# Side-chain replacements in a minibinder against YwpF-like protein

The target is YwpF-like protein: MKTFKAVRFQIVDGEQITEYELLDGIIINKENSGTGWLLEILISDIHYEQMKEYYDKQTLLDTRVVITRPSNDPALFDATIKYIERLDEQISVVFECHIYTLRQVYAERLLEQLIDEGLSGDELKTSFNRLMQSKPKLKDEKSNI

The starting minibinder: GPTAAELLDFAENSPKLSKSSVEAFKKMVELVLKRGGRTFGSASEQADEKAAVLFELLLGDLL

All structures and binding effects described here are computed predictions, and none has been measured.

## Candidate 1: G36→Q

Binder G36, in helix 2, makes no lasting contact with the target. Replacing it with glutamine is predicted to strengthen binding, and this candidate becomes the incumbent, the design on which the next replacements are made.

Q36 only grazes target E85, while binder L54 loses its contact with target V94, so the contacts do not explain the gain. Glutamine suits a helix better than glycine does and may simply steady helix 2.

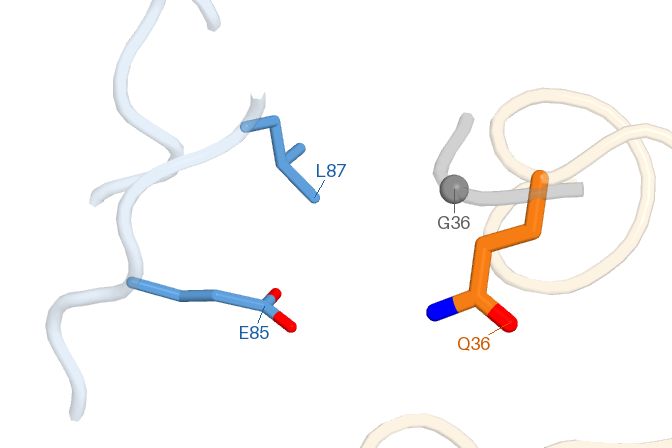
G36→Q near target E85 and L87, with the old side chain in gray, the new one in orange and target residues in blue. These views use one predicted model apiece and draw its polar contacts as dashes; some don't hold up in repeat predictions, and the text doesn't count them.

## Candidate 2: Q46→H

Binder Q46, in helix 3, lies against target E85 and hydrogen-bonds to it. Histidine here is expected to hurt, so Q46 stays.

H46 keeps both interactions, although the salt bridge from binder D61 to target K30 disappears. Nothing local accounts for the result, unless the rigid ring makes the same hydrogen bond with poorer geometry.

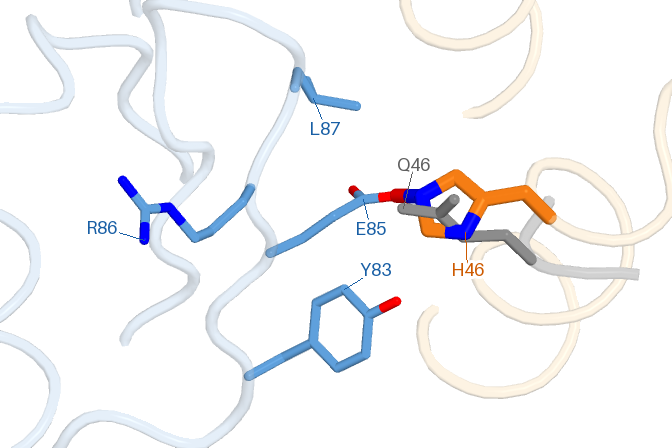
Q46→H with target Y83, E85, R86 and L87.

## Candidate 3: L57→A

In helix 3, binder L57 rests on target L38 and K82 and makes a backbone hydrogen bond to target K30. The calculation strongly disfavors alanine, and the incumbent stands.

A57 retains the backbone bond and the contact with L38 but no longer reaches K82. Binder L54 regains target V94, while binder D61 loses its salt bridge. The likely cost is the nonpolar surface that leucine buries and a methyl group cannot cover.

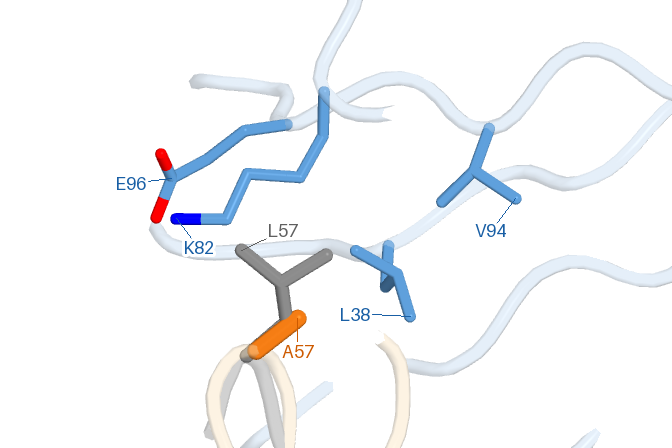
L57→A with target L38, K82, V94 and E96.

## Candidate 4: A24→W

Binder A24, in helix 2, sits against target M1 and I28. Tryptophan is predicted to weaken binding greatly and is not kept.

The binder can no longer be placed reliably on the target, so there are no new contacts to interpret. Probably the helix approaches too closely here to leave room for an indole ring.

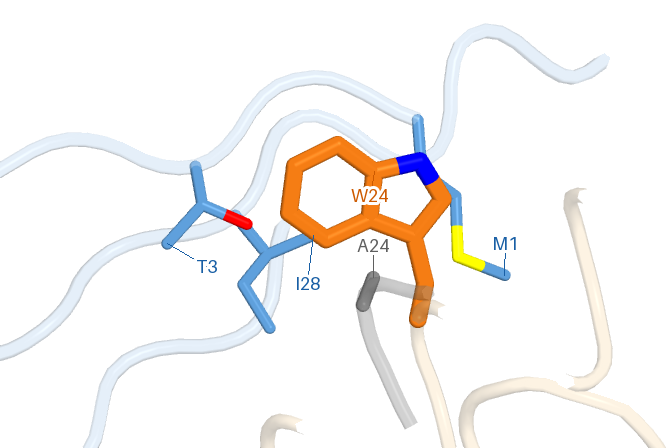
A24→W with target M1, T3 and I28.

## Candidate 5: R35→Q + L58→P

Binder R35, in helix 2, forms salt bridges with target D24 and E40 and leans on L42. Binder L58, in helix 3, contacts target M1, I28 and L38. Together these replacements are expected to hurt badly, and both are dropped.

The modelled arrangement of the complex is uncertain. Glutamine removes a charge, and proline probably distorts helix 3, but their separate effects cannot be told apart.

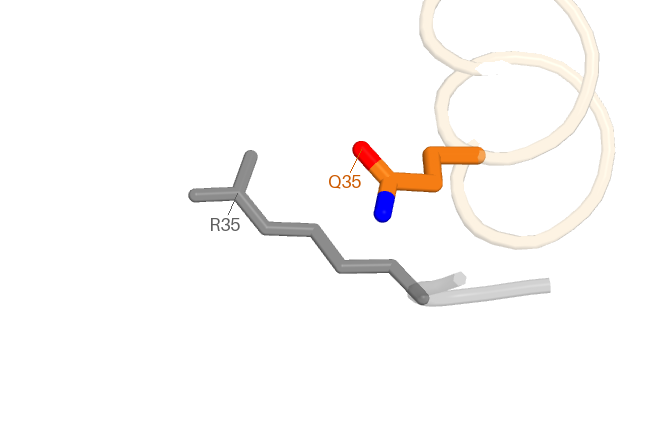
R35→Q, with the incumbent superimposed on the candidate's pose and no target residue near enough to draw.

## Candidate 6: M28→K + R35→Y

In helix 2, binder M28 lies across target I26, I28 and E40, and binder R35 pairs with target D24 and E40 while touching L42. The combination is heavily disfavored by the calculation, leaving the incumbent unchanged.

No trustworthy binding geometry emerges. Lysine would bring a charge against two isoleucines, and tyrosine would put a stiff, neutral ring beside acidic groups. Either could be responsible.

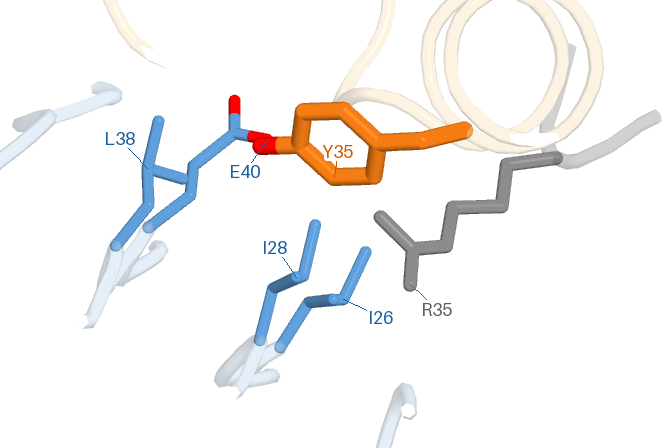
R35→Y, with the incumbent superimposed on the candidate's pose and target I26, I28, L38 and E40 drawn.

## Candidate 7: L58→F

Binder L58 occupies the hydrophobic patch formed by target M1, I28 and L38. Phenylalanine is predicted to weaken binding substantially, so leucine remains.

F58 keeps M1 and L38 but trades I28 for target K30. Contacts along helix 2 change too: binder S20 and S21 let go of target M1 and binder M28 leaves target I26, while binder R35 and Q36 gain some packing. This suggests that the ring is too bulky for the patch and shifts the neighboring helix.

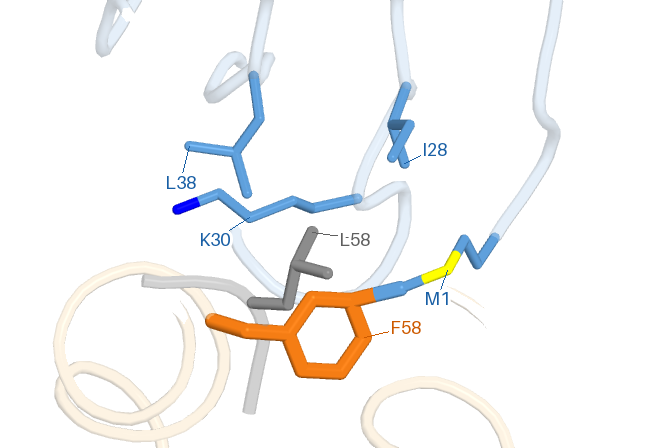
L58→F with target M1, I28, K30 and L38.

## Candidate 8: K50→F

From helix 3, binder K50 makes salt bridges to target E40 and E85, hydrogen-bonds to S92 and lies against Y83. The calculation disfavors phenylalanine, and it is not carried forward.

F50 contacts target Y83, E85, S92 and V94 but makes none of lysine's polar bonds, and binder D61 loses its salt bridge. The ring evidently fits, but its packing probably cannot make up for leaving the glutamates without this partner.

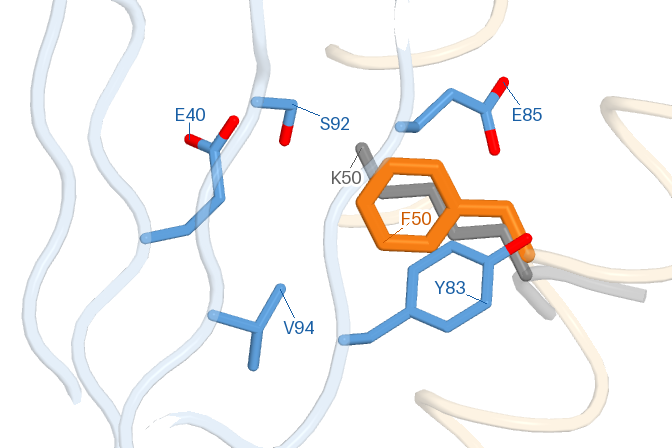
K50→F with target E40, Y83, E85, S92 and V94.

## Candidate 9: R35→T + K50→W

Between them, binder R35 and K50 form salt bridges to target D24, E40 and E85 and touch L42 and Y83. A large loss of binding is predicted for this pair of replacements, and the incumbent holds.

The binder's position is too uncertain to assign contacts. Removing both positive charges from an acidic surface is a plausible cause, as is the bulk of tryptophan.

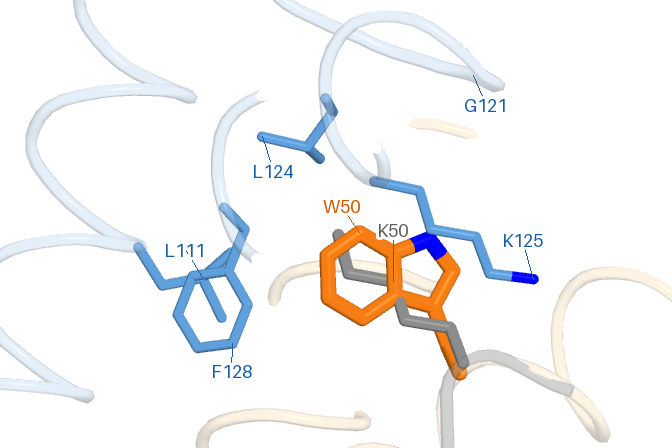
K50→W, with the incumbent superimposed on the candidate's pose and target L111, G121, L124, K125 and F128 drawn.

## Candidate 10: K50→T

The long side chain of binder K50 reaches target E40, Y83, E85 and S92. Threonine is expected to hurt considerably and is set aside.

T50 holds only a hydrogen bond to target E85, and helix 2 rearranges its contacts, with binder M28 moving from target I26 to L38. Threonine seems too short either to bond with E40 or to cover Y83. Phenylalanine at least keeps the packing, which may explain its smaller predicted penalty.

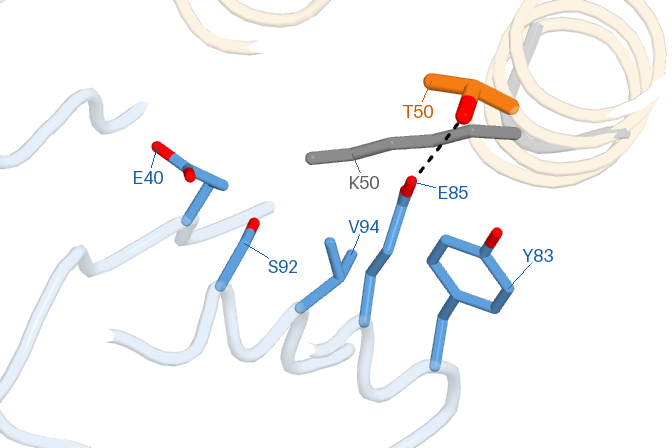
K50→T with target E40, Y83, E85, S92 and V94.

## Candidate 11: K50→H

Binder K50 still bridges target E40 and E85, bonds to S92 and rests on Y83. Histidine is favored by the calculation and joins Q36 in the new incumbent.

H50 hydrogen-bonds to target E40 and lies against Y83. Binder M28 adds a contact with target L38, and binder L31 adds target D24 and E40, while binder R35 and D61 lose their salt bridges. Like lysine, and unlike phenylalanine or threonine, histidine engages both E40 and Y83. Its advantage may be that it does so while letting helix 2 pack more fully.

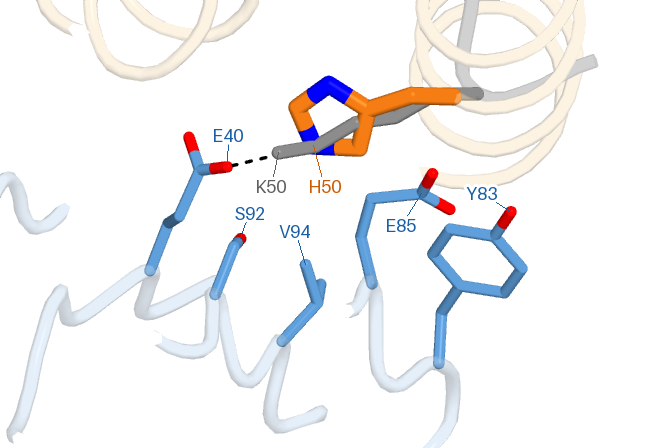
K50→H with target E40, Y83, E85, S92 and V94.

## Candidate 12: Q36→A + L59→K

Binder Q36 now brushes target L87, and binder L59 has only a marginal contact with target M1. The two replacements are predicted to weaken binding, and neither is retained.

Neither A36 nor K59 touches the target consistently. Binder H50 gains a hydrogen bond to target E85 as binder Q46 loses its own, and binder E49 and H50 pick up some packing. The exchange at E85 might matter, but the contacts offer no clear explanation, and neither replacement can be singled out.

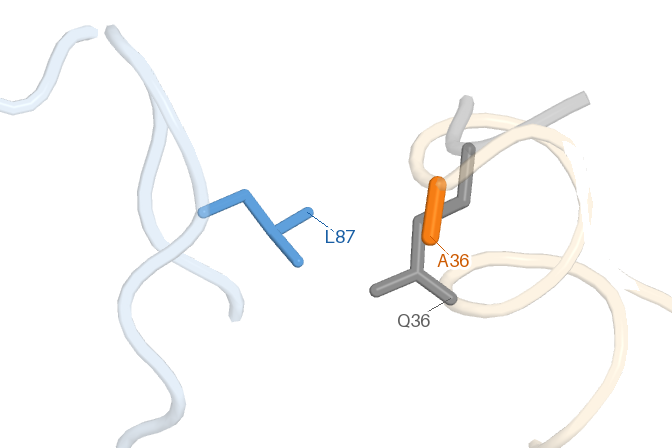
Q36→A beside target L87.

## Candidate 13: R35→K

In this incumbent, binder R35 has no salt bridges and instead lies along target L23, L42 and Q90. Lysine leaves predicted binding essentially unchanged, so arginine stays.

K35 keeps L42 and Q90 and gives up L23. In this setting a long, positively charged side chain appears to be enough, with no special need for arginine's guanidinium group.

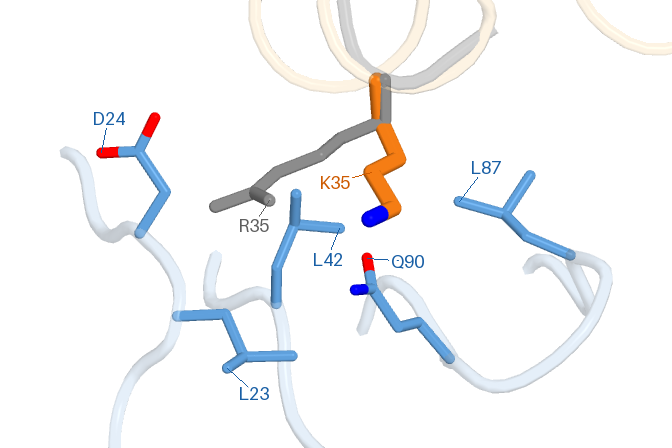
R35→K with target L23, D24, L42, L87 and Q90.

## Candidate 14: S20→Y + A24→V

In helix 2, binder S20 hydrogen-bonds to the backbone of target M1, and binder A24 contacts target I28. The calculation strongly disfavors the pair, and both are discarded.

Y20 finds no stable partner, and V24 touches M1 instead of I28. Further along, binder M28 loses target L38 and binder L31 loses target D24 and I26, although binder R35 and Q36 gain polar contacts. Crowding at position 24 would agree with the tryptophan result, but the lost serine hydrogen bond could matter as much.

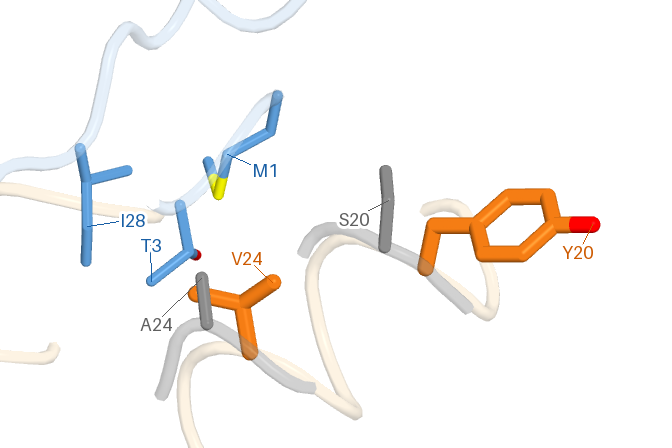
S20→Y + A24→V with target M1, T3 and I28.

## Candidate 15: E49→S

Binder E49, in helix 3, makes only glancing contact with target Y83. Serine is expected to be about neutral, and the incumbent keeps E49.

S49 skims Y83 just as lightly. Since changing both length and charge has so little predicted effect, this position probably contributes little to the interface.

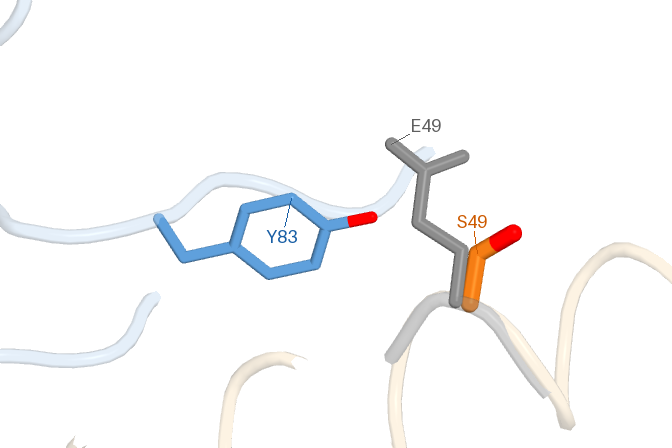
E49→S beside target Y83.

## Candidate 16: A47→D + L58→V

In helix 3, binder A47 has no persistent target contact, whereas binder L58 touches target M1, I28, K30 and L38. This combination is predicted to strengthen binding, and both replacements enter the incumbent.

V58 keeps M1 and L38, and binder D61 recovers its salt bridge to target K30. D47 sits near target E85, a pairing of like charges that would ordinarily be unfavorable. The smaller valine may leave K30 free to meet D61, but neither replacement is tested alone, so the credit belongs to the pair.

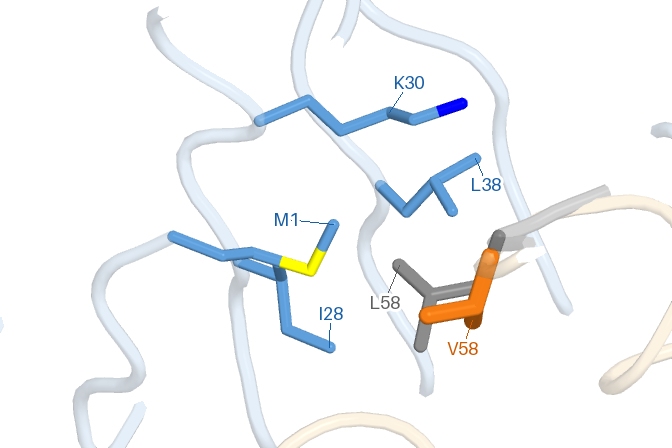
L58→V with target M1, I28, K30 and L38.

## Candidate 17: Q46→W

Binder Q46 now lies against target E85 and hydrogen-bonds both to it and to the backbone of target R86. Tryptophan is expected to hurt severely and is not adopted.

W46 has no sustained contact with the target. Binder R35 also loses a hydrogen bond to target Q90, while binder D61 gains one to target N32. Taken with the histidine result, this suggests that a slim, flexible amide suits this polar spot better than a ring.

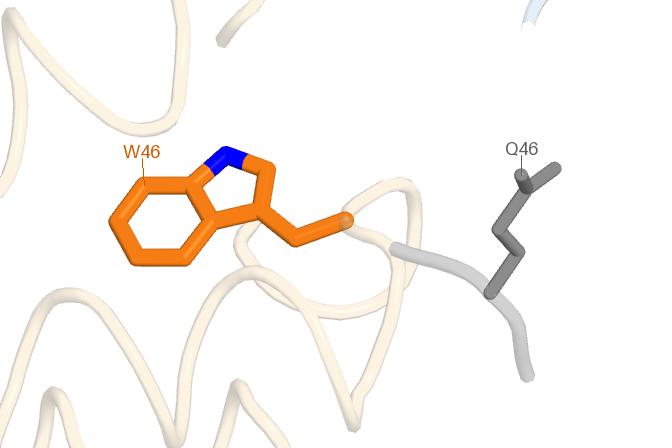
Q46→W, with the incumbent superimposed on the candidate's pose and no target residue near enough to draw.

## The best design and what the target wants

Candidate 16 ranks highest. It carries G36→Q + A47→D + K50→H + L58→V and is predicted to bind far better than the starting design, with a confidently modelled interface.

Its sequence: GPTAAELLDFAENSPKLSKSSVEAFKKMVELVLKRQGRTFGSASEQDDEHAAVLFELVLGDLL

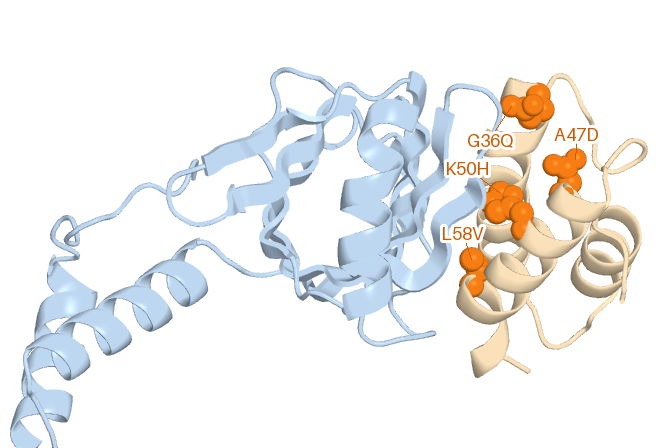
The whole final complex, with the target in pale blue, the binder in pale orange and side chains that differ from the start as orange spheres.

The predictions favor two helices laid across the target's strands, with closely fitted nonpolar side chains at the center. Binder M28 and L31 cover the surface around target I26, I28 and L42, while binder V53 and L54 meet target Y83 and V94, though none of these four is varied alone. Binder position 57 prefers leucine's reach to target L38 and K82. Position 58 suits an aliphatic residue, either leucine or, alongside D47, valine. Position 24 does best as alanine.

Around this core, the calculation favors well-placed polar groups on the binder: Q46 bonding to target E85 and R86, and H50 bonding to target E40 while resting on Y83. In the final model, binder S20 and D61 also hold target M1 and K30, respectively. Binder position 35 accepts arginine or lysine, position 36 prefers glutamine to glycine, and position 49 takes glutamate or serine. More salt bridges do not necessarily mean stronger predicted binding, as K50→H shows.

On the binder, the predictions argue against bulk at position 24, rings at 46 or 58, shortening L57 to alanine, and a short or purely nonpolar side chain at 50. Lysine at 28, a neutral residue at 35, proline at 58 and tyrosine at 20 also look risky, although each is disfavored only as part of a pair.